The target is a cold-shock protein from the Vibrio harveyi group.

Target sequence: MNGKIERLEGVITSLDQTFGNGGIGYLKDITNKSYFFHARYVDKGGYRMLNVGDKVTFYPIRAKSAMGAGPQARQIKKI

Starting nanobody, numbered sequentially along the chain: QVQLQESGGGLVQAGGSLRLSCAASGNTFSINEMGWYRQAPGKEREFVAGIILGYTKYADSVKGRFTISRDNAKNTVYLQMNSLKPEDTAVYYCAAGPGPSAYDYWGQGTQVTVSS

The two are predicted to dock like this:
């Protein structure tokens, strides 16, 4: 039985508005694990209001075994 | 512990097309970003294209002509180069890393020569 998915806390570590449609970023949780996110997954279209160093909450998506399938973040909210 | 091998370079007439490939092997689980850089004789290496999870970024000089893509099953990225110009002549390097813009691994390069 897999555990339930819970929101984690993290800190924005990078943002790059030139990728894709709307931009991307990375954040780290308290264990220093990095998560990729696309701007579309920031709550209420708030990507452009984010800065490196901002604290957020998010749902993690597990890494897969394929290249480019590292951990991702969803439903990102600035706190 | 990642090795990158480029292929697909060659000589092509202006207006022509080439597709470059870059196969990654080794511990590729840590690779999130892959990209292409190029270096013409006497010039600094410059960014061409990058890809993370299917999201793409291009240098302005190649937008609309070049397309980066990847094959999830083969740990391989491609650079489709259309409408080639003599100024695209360069050695093209594949680069890979954990991101963002952190490229720990580089290929040996493949020569692309575009004749007028």
């Amino acid at each position: 039985m897999n555990g339930k998915i819970e929101r984690l806390e993290g800190v924005i570590t990078s943002l790059d508005q030139t990728f894709g449609n709307g931009g991307i970023g990375y954040l780290k949780d308290i264990t220093n694990k990095s998560y990729f996110f696309h701007a579309r997954y920031v709550d209420k279209g708030g990507y452009r209001m984010l800065n490196v160093g901002d604290k957020v909450t998010f749902y993690p998506i597990r890494a897969k075994s394929a290249m480019g399938a590292g951990p991702q973040a969803r439903q990102i909210k600035k706190i | 512990q990642v090795q990158l091998q480029e292929s697909g370079g060659g000589l092509v007439q202006a207006g022509g097309s080439l597709r470059l490939s870059c196969a990654a092997s080794g511990n590729t689980f840590s690779i999130n970003e892959m990209g292409w850089y190029r270096q013409a004789p006497g010039k600094e290496r410059e960014f061409v294209a990058g890809i993370i999870l299917g999201y793409t970024k291009y240098a302005d000089s190649v937008k609309g002509r070049f397309t980066i893509s990847r094959d999830n099953a083969k740990n391989t990225v491609y650079l489709q180069m259309n409408s080639l110009k003599p100024e695209d002549t360069a050695v093209y390097y594949c680069a890979a890393g954990p991101g963002p813009s952190a490229y720990d691994y580089w290929g040996q390069g493949t020569q692309v020569t575009v004749s007028s």

All structures here are computed, and every binding outcome is inferred from them rather than measured.

What happens to binding in the candidate with L53M, P100S and S101D?

Prediction: It likely goes up, and the mutations are kept. In the binder's CDR2, Leu53 touches the target's Phe36, Gly68 and Gln72; the longer, flexible methionine also reaches Ala69 and Gly70. In CDR3, Ser100 keeps proline's contact with target Tyr26 but loses Ser14, while Asp101 sits near the like-charged target Asp16. Methionine's wider packing plausibly drives the gain, though it is not tested alone.

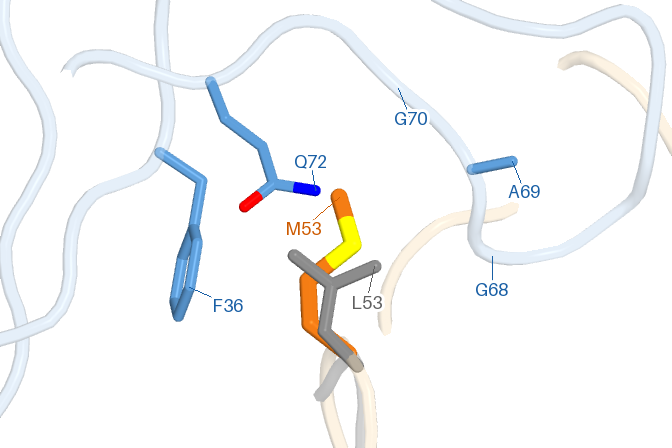
L53M beside target Phe36, Gly68, Ala69, Gly70 and Gln72, with the old side chain gray, the new orange and target residues blue. Throughout, dashed lines are the polar contacts of just the one model drawn; the text follows the consensus of the predictions, so the two can differ.

Say we engineer T28I and E33R into the binder. Gain, loss, or no real change?

Prediction: Gain, making this the best design so far. In CDR1, Ile28 lies against target Met67 as threonine did, perhaps suiting that nonpolar side chain better. Arg33, like the glutamate before it, only grazes target Tyr26. Binder Asp101 no longer sits close to target Asp16, which may ease repulsion.

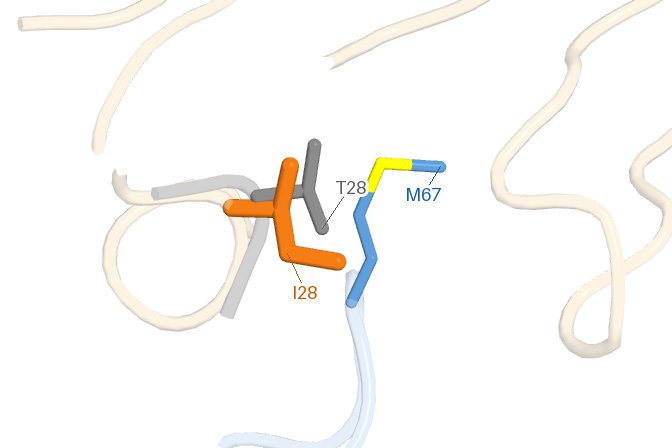
T28I beside target Met67.

If I51L, I52P and Y55P are made, does binding suffer?

Prediction: Yes, severely, and no reliable binding pose emerges. Binder Ile51 hardly meets the target, but Ile52 and Tyr55 together cover its Phe19, Phe36 and His38. Two prolines probably strip away that packing and distort CDR2.

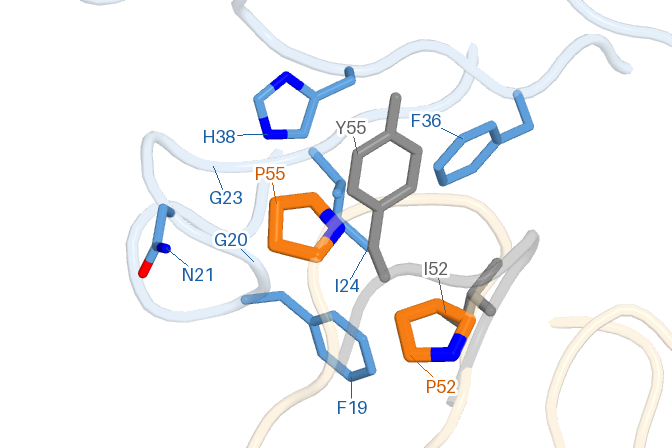
Y55P and I52P laid onto the earlier design's pose, near target Phe19, Phe36 and His38.

Do N32D and P98L make this a weaker binder?

Prediction: No, binding is about the same, and neither mutation is kept. Binder Asn32 hydrogen-bonds to the backbone of target Gly70, whereas Asp32 bonds to and rests against target Tyr26, possibly an even trade. Position 98 makes no lasting contact with either side chain.

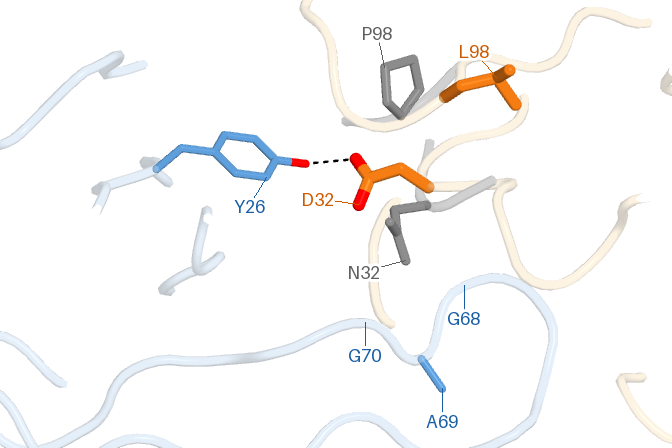
N32D and P98L with target Tyr26 and Gly68 to Gly70.

How would you describe the impact of Y55S and K57F?

Prediction: Strongly negative, most likely, with no dependable pose. Serine lacks the ring that Tyr55 sets against target Phe36 and His38. Phenylalanine cannot reproduce Lys57's salt bridge to target Asp16 or its hydrogen bond to Thr18. Either loss could be responsible.

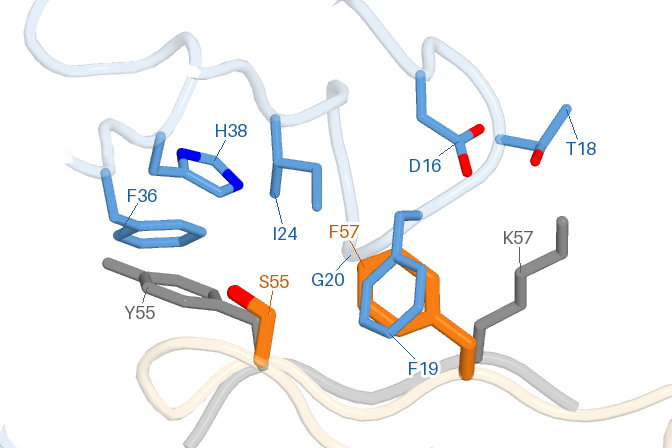
K57F and Y55S laid onto the earlier design's pose, near target Asp16, Thr18, Phe36 and His38.

What happens to binding with M53L and P98V?

Prediction: It likely goes down. Back as leucine, binder residue 53 keeps target Phe36 but loses Gly68 to Gly70 and Gln72. Other binder contacts with that loop, at Met67 and Gly70, also disappear, despite gains elsewhere. Since Val98 makes no steady contact, losing methionine is the likelier cause.

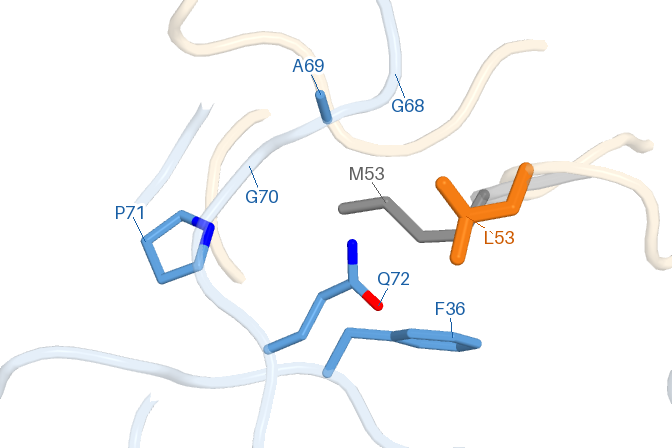
M53L beside target Phe36 and Gly68 to Gln72.

Say we introduce M34F and G50L. Gain, loss, or no real change?

Prediction: A large loss. Phe34 keeps methionine's contact with target Met67, and Leu50 presses on target Phe19, which glycine only brushed. However, binder Ile31 loses its Met67 packing, and binder Thr56 loses its backbone hydrogen bond with target Gly20. The added bulk may push these loops out of position.

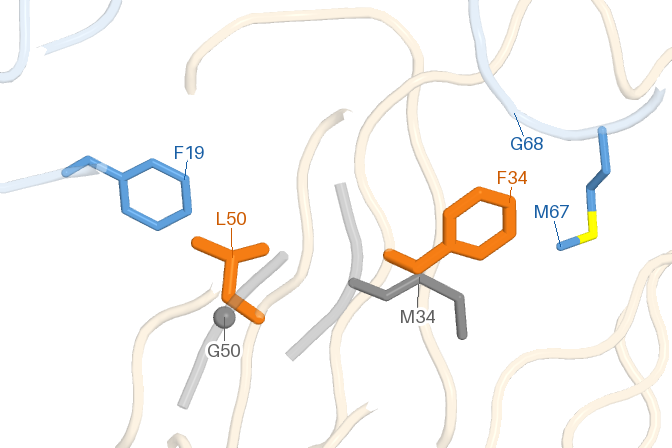
M34F and G50L with target Phe19, Met67 and Gly68.

If G99N and S100D are made, does binding suffer?

Prediction: No, it improves, and this becomes the best design so far. Binder Gly99 scarcely reaches target Tyr26. Asn99 packs against that ring and hydrogen-bonds with target Ser34 and the backbone of Pro71. Asp100 trades serine's packing on Tyr26 for a backbone hydrogen bond to it, and binder Asp101 now meets target Ser14. Asparagine's amide seems well suited to the target's exposed backbone, although both mutations may contribute.

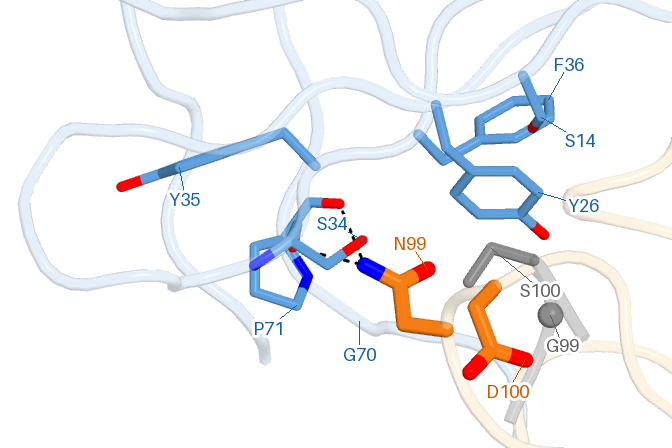
G99N and S100D with target Ser14, Tyr26, Ser34 and Pro71.

Do F29L, N32Y and N99F make this a weaker binder?

Prediction: Yes, much weaker. Leu29 holds target Ala66 but loses Ser65, and Tyr32 replaces a hydrogen bond to target Gly70 with packing. Phe99 touches more of the target than asparagine, including Tyr35 and Phe36, yet gives up the bonds to the Ser34 and Pro71 backbone. Broader contact apparently does not repay these losses.

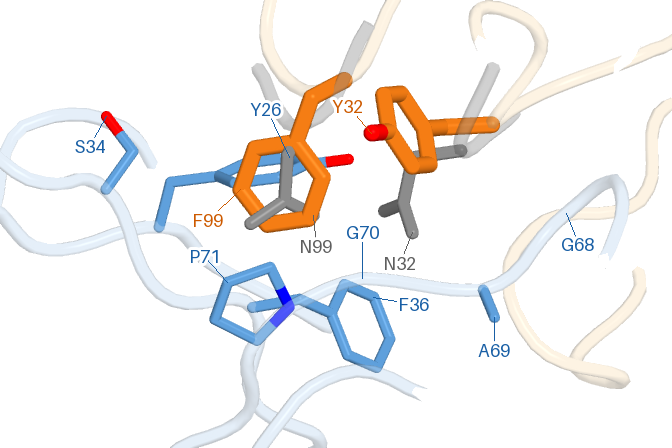
N99F and N32Y with target Tyr26, Ser34, Phe36, Gly70 and Pro71.

How would you describe the impact of F29K, I31Q and Y55K?

Prediction: Very negative, most likely, and the binder cannot be placed with confidence. Before mutation, Phe29 rests on target Ser65 and Ala66, Ile31 on Met67, and Tyr55 on Phe36 and His38. Charged or polar replacements are probably costly to bury at these sites.

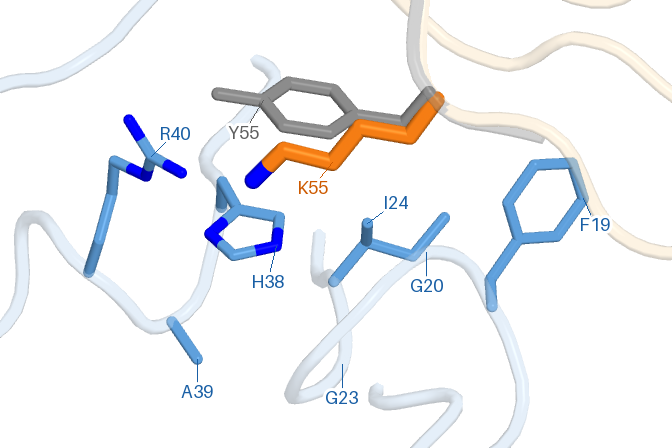
Y55K laid onto the earlier design's pose, near target Phe19, His38 and Arg40.

What happens to binding with M53L, Y55L and D100N?

Prediction: It likely goes down. Leu53 again retains only target Phe36. Leu55 keeps target His38 but exchanges Phe36 for Phe19 and Gly20. Asn100 preserves the backbone hydrogen bond to target Tyr26, which points to the CDR2 mutations as the more probable cause.

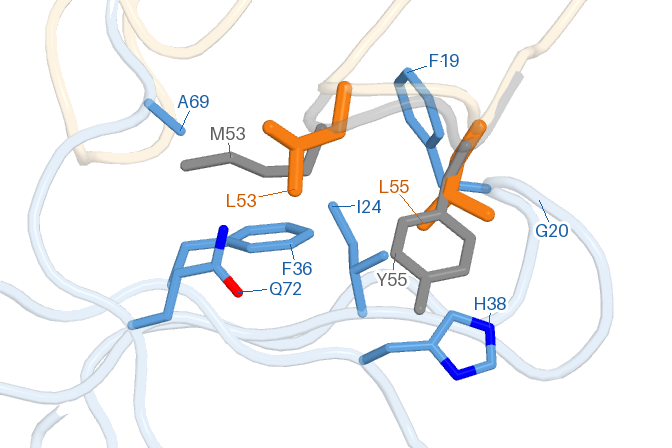
Y55L and M53L with target Phe19, Gly20, Phe36 and His38.

Say we build in I28F and I31Y. Gain, loss, or no real change?

Prediction: A large loss. Binder position 28 has little contact to lose, but Tyr31 forfeits isoleucine's packing on target Met67 and its backbone hydrogen bond with Gly68. Binder Phe29 and Met34 also let go of this target loop, suggesting that the larger rings unseat CDR1.

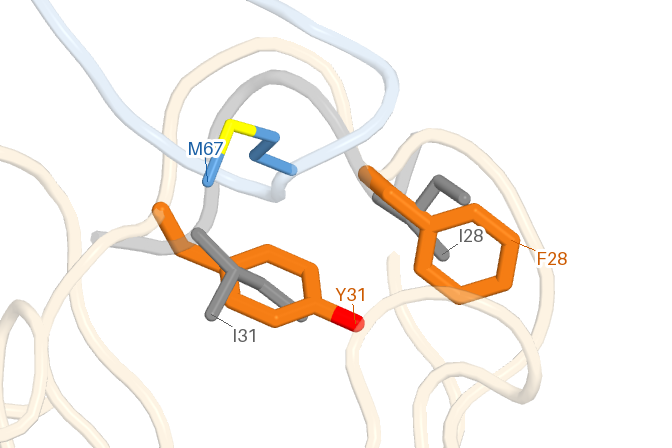
I31Y and I28F with target Met67.

If N99Y and D100F are made, does binding suffer?

Prediction: Yes, it does. Tyr99 still touches target Tyr26 and bonds to the Pro71 backbone, but loses asparagine's hydrogen bonds with Ser34. Phe100 lies against target Tyr26 and Ser34 without the earlier backbone bond to Tyr26. This patch seems to reward hydrogen bonding over aromatic bulk.

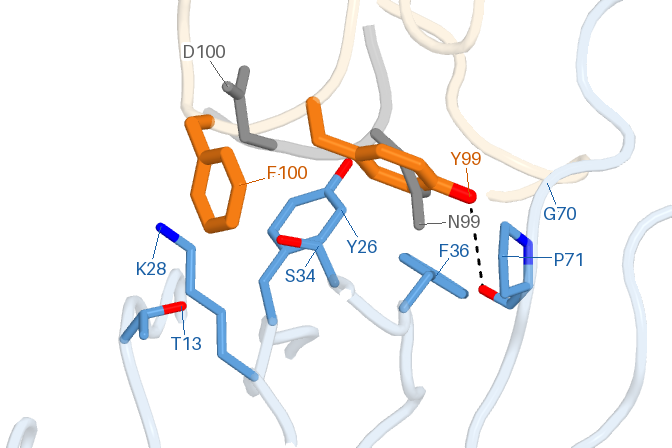
N99Y and D100F with target Tyr26, Ser34, Gly70 and Pro71.

Do I51T, N99S and D101E make this a weaker binder?

Prediction: Yes, weaker. Ser99 stays against target Tyr26 but appears too short to reproduce asparagine's bonds to Ser34 and Pro71. Glu101 slips mostly off target Ser14, and binder Asp100 loses its bond to Tyr26. Position 51 remains marginal to the interface.

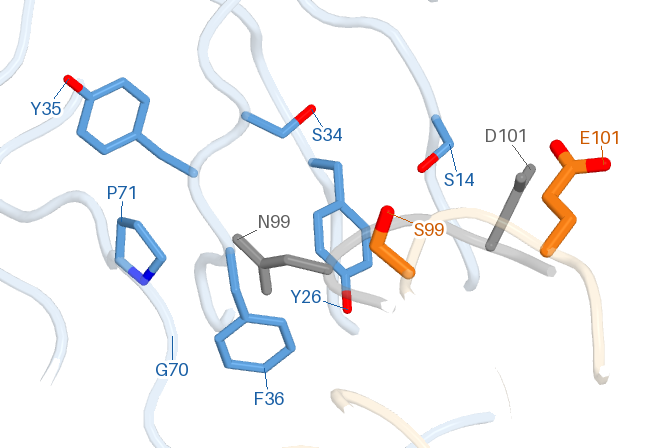
N99S and D101E with target Ser14, Tyr26, Ser34 and Pro71.

How would you describe the impact of M34K, I52Y and Y55D?

Prediction: Sharply negative, most likely, leaving no trustworthy pose. Charges replace binder Met34, which meets target Met67, and Tyr55, which meets target Phe36 and His38. Tyrosine may also be too large for Ile52's place against target Phe19 and Phe36. The effects cannot be separated.

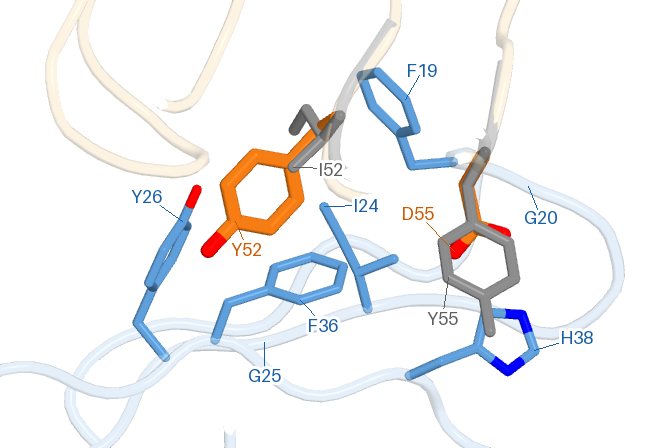
Y55D and I52Y laid onto the earlier design's pose, near target Phe19, Phe36 and His38.

What happens to binding with N32I, M53T and T56Q?

Prediction: It likely falls a long way. Ile32 loses asparagine's hydrogen bond to target Gly70, and the short Thr53 reaches only target Phe36. Gln56 keeps the bond with target Gly20, which runs backbone to backbone. A looser hold on the target's Gly68 to Gly70 stretch may explain the drop.

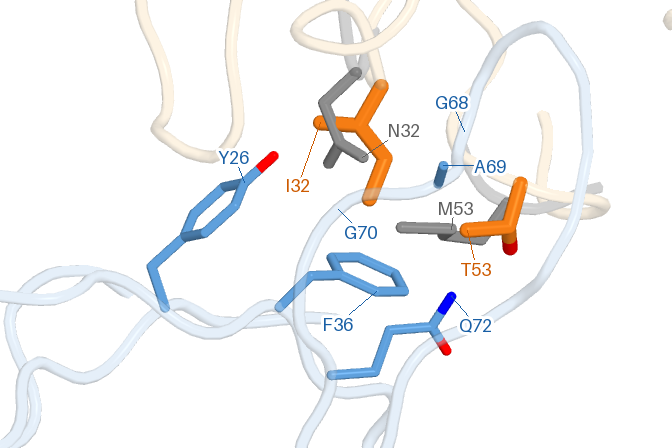
M53T and N32I with target Phe36, Gly68 to Gly70 and Gln72.

The best design overall is the candidate that adds G99N and S100D. Relative to the start, it carries T28I, E33R, L53M, G99N, P100D and S101D. It is predicted to bind far better, with moderate confidence in the modelled interface.

Final sequence: QVQLQESGGGLVQAGGSLRLSCAASGNIFSINRMGWYRQAPGKEREFVAGIIMGYTKYADSVKGRFTISRDNAKNTVYLQMNSLKPEDTAVYYCAAGPNDDAYDYWGQGTQVTVSS

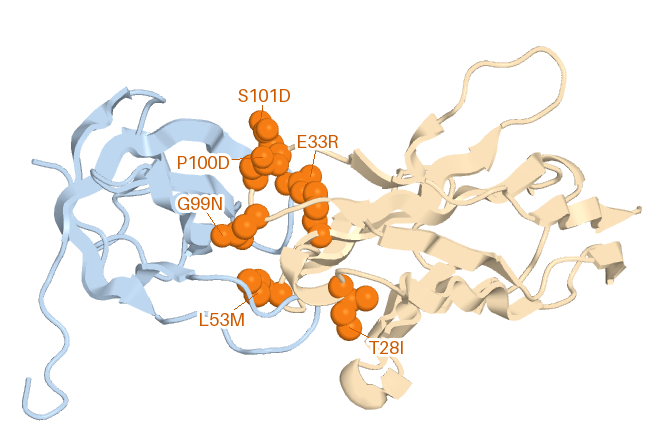
The final complex, with the target pale blue, the binder pale orange and side chains that differ from the start as orange spheres.

The predictions favor a binder whose CDR2 covers the target's aromatic Phe19, Phe36 and His38, using Ile52 and Tyr55, with a long, flexible Met53 extending to the target's Gly68 to Gly70. Alongside, binder Lys57 supplies a positive charge for target Asp16, and the backbone at binder position 56 pairs with target Gly20. In CDR1, they favor nonpolar Phe29, Ile31 and Met34 against the target's Ser65 to Met67. In CDR3, they favor a compact amide at 99 that bonds with target Ser34 and Pro71, supported by a backbone bond from position 100 to target Tyr26.

They disfavor prolines or charges at the CDR2 packing positions, extra bulk at binder positions 31, 34 and 50, shorter side chains at 53, and aromatic rings or serine at 99. Because every candidate combines mutations, each of these preferences remains an inference.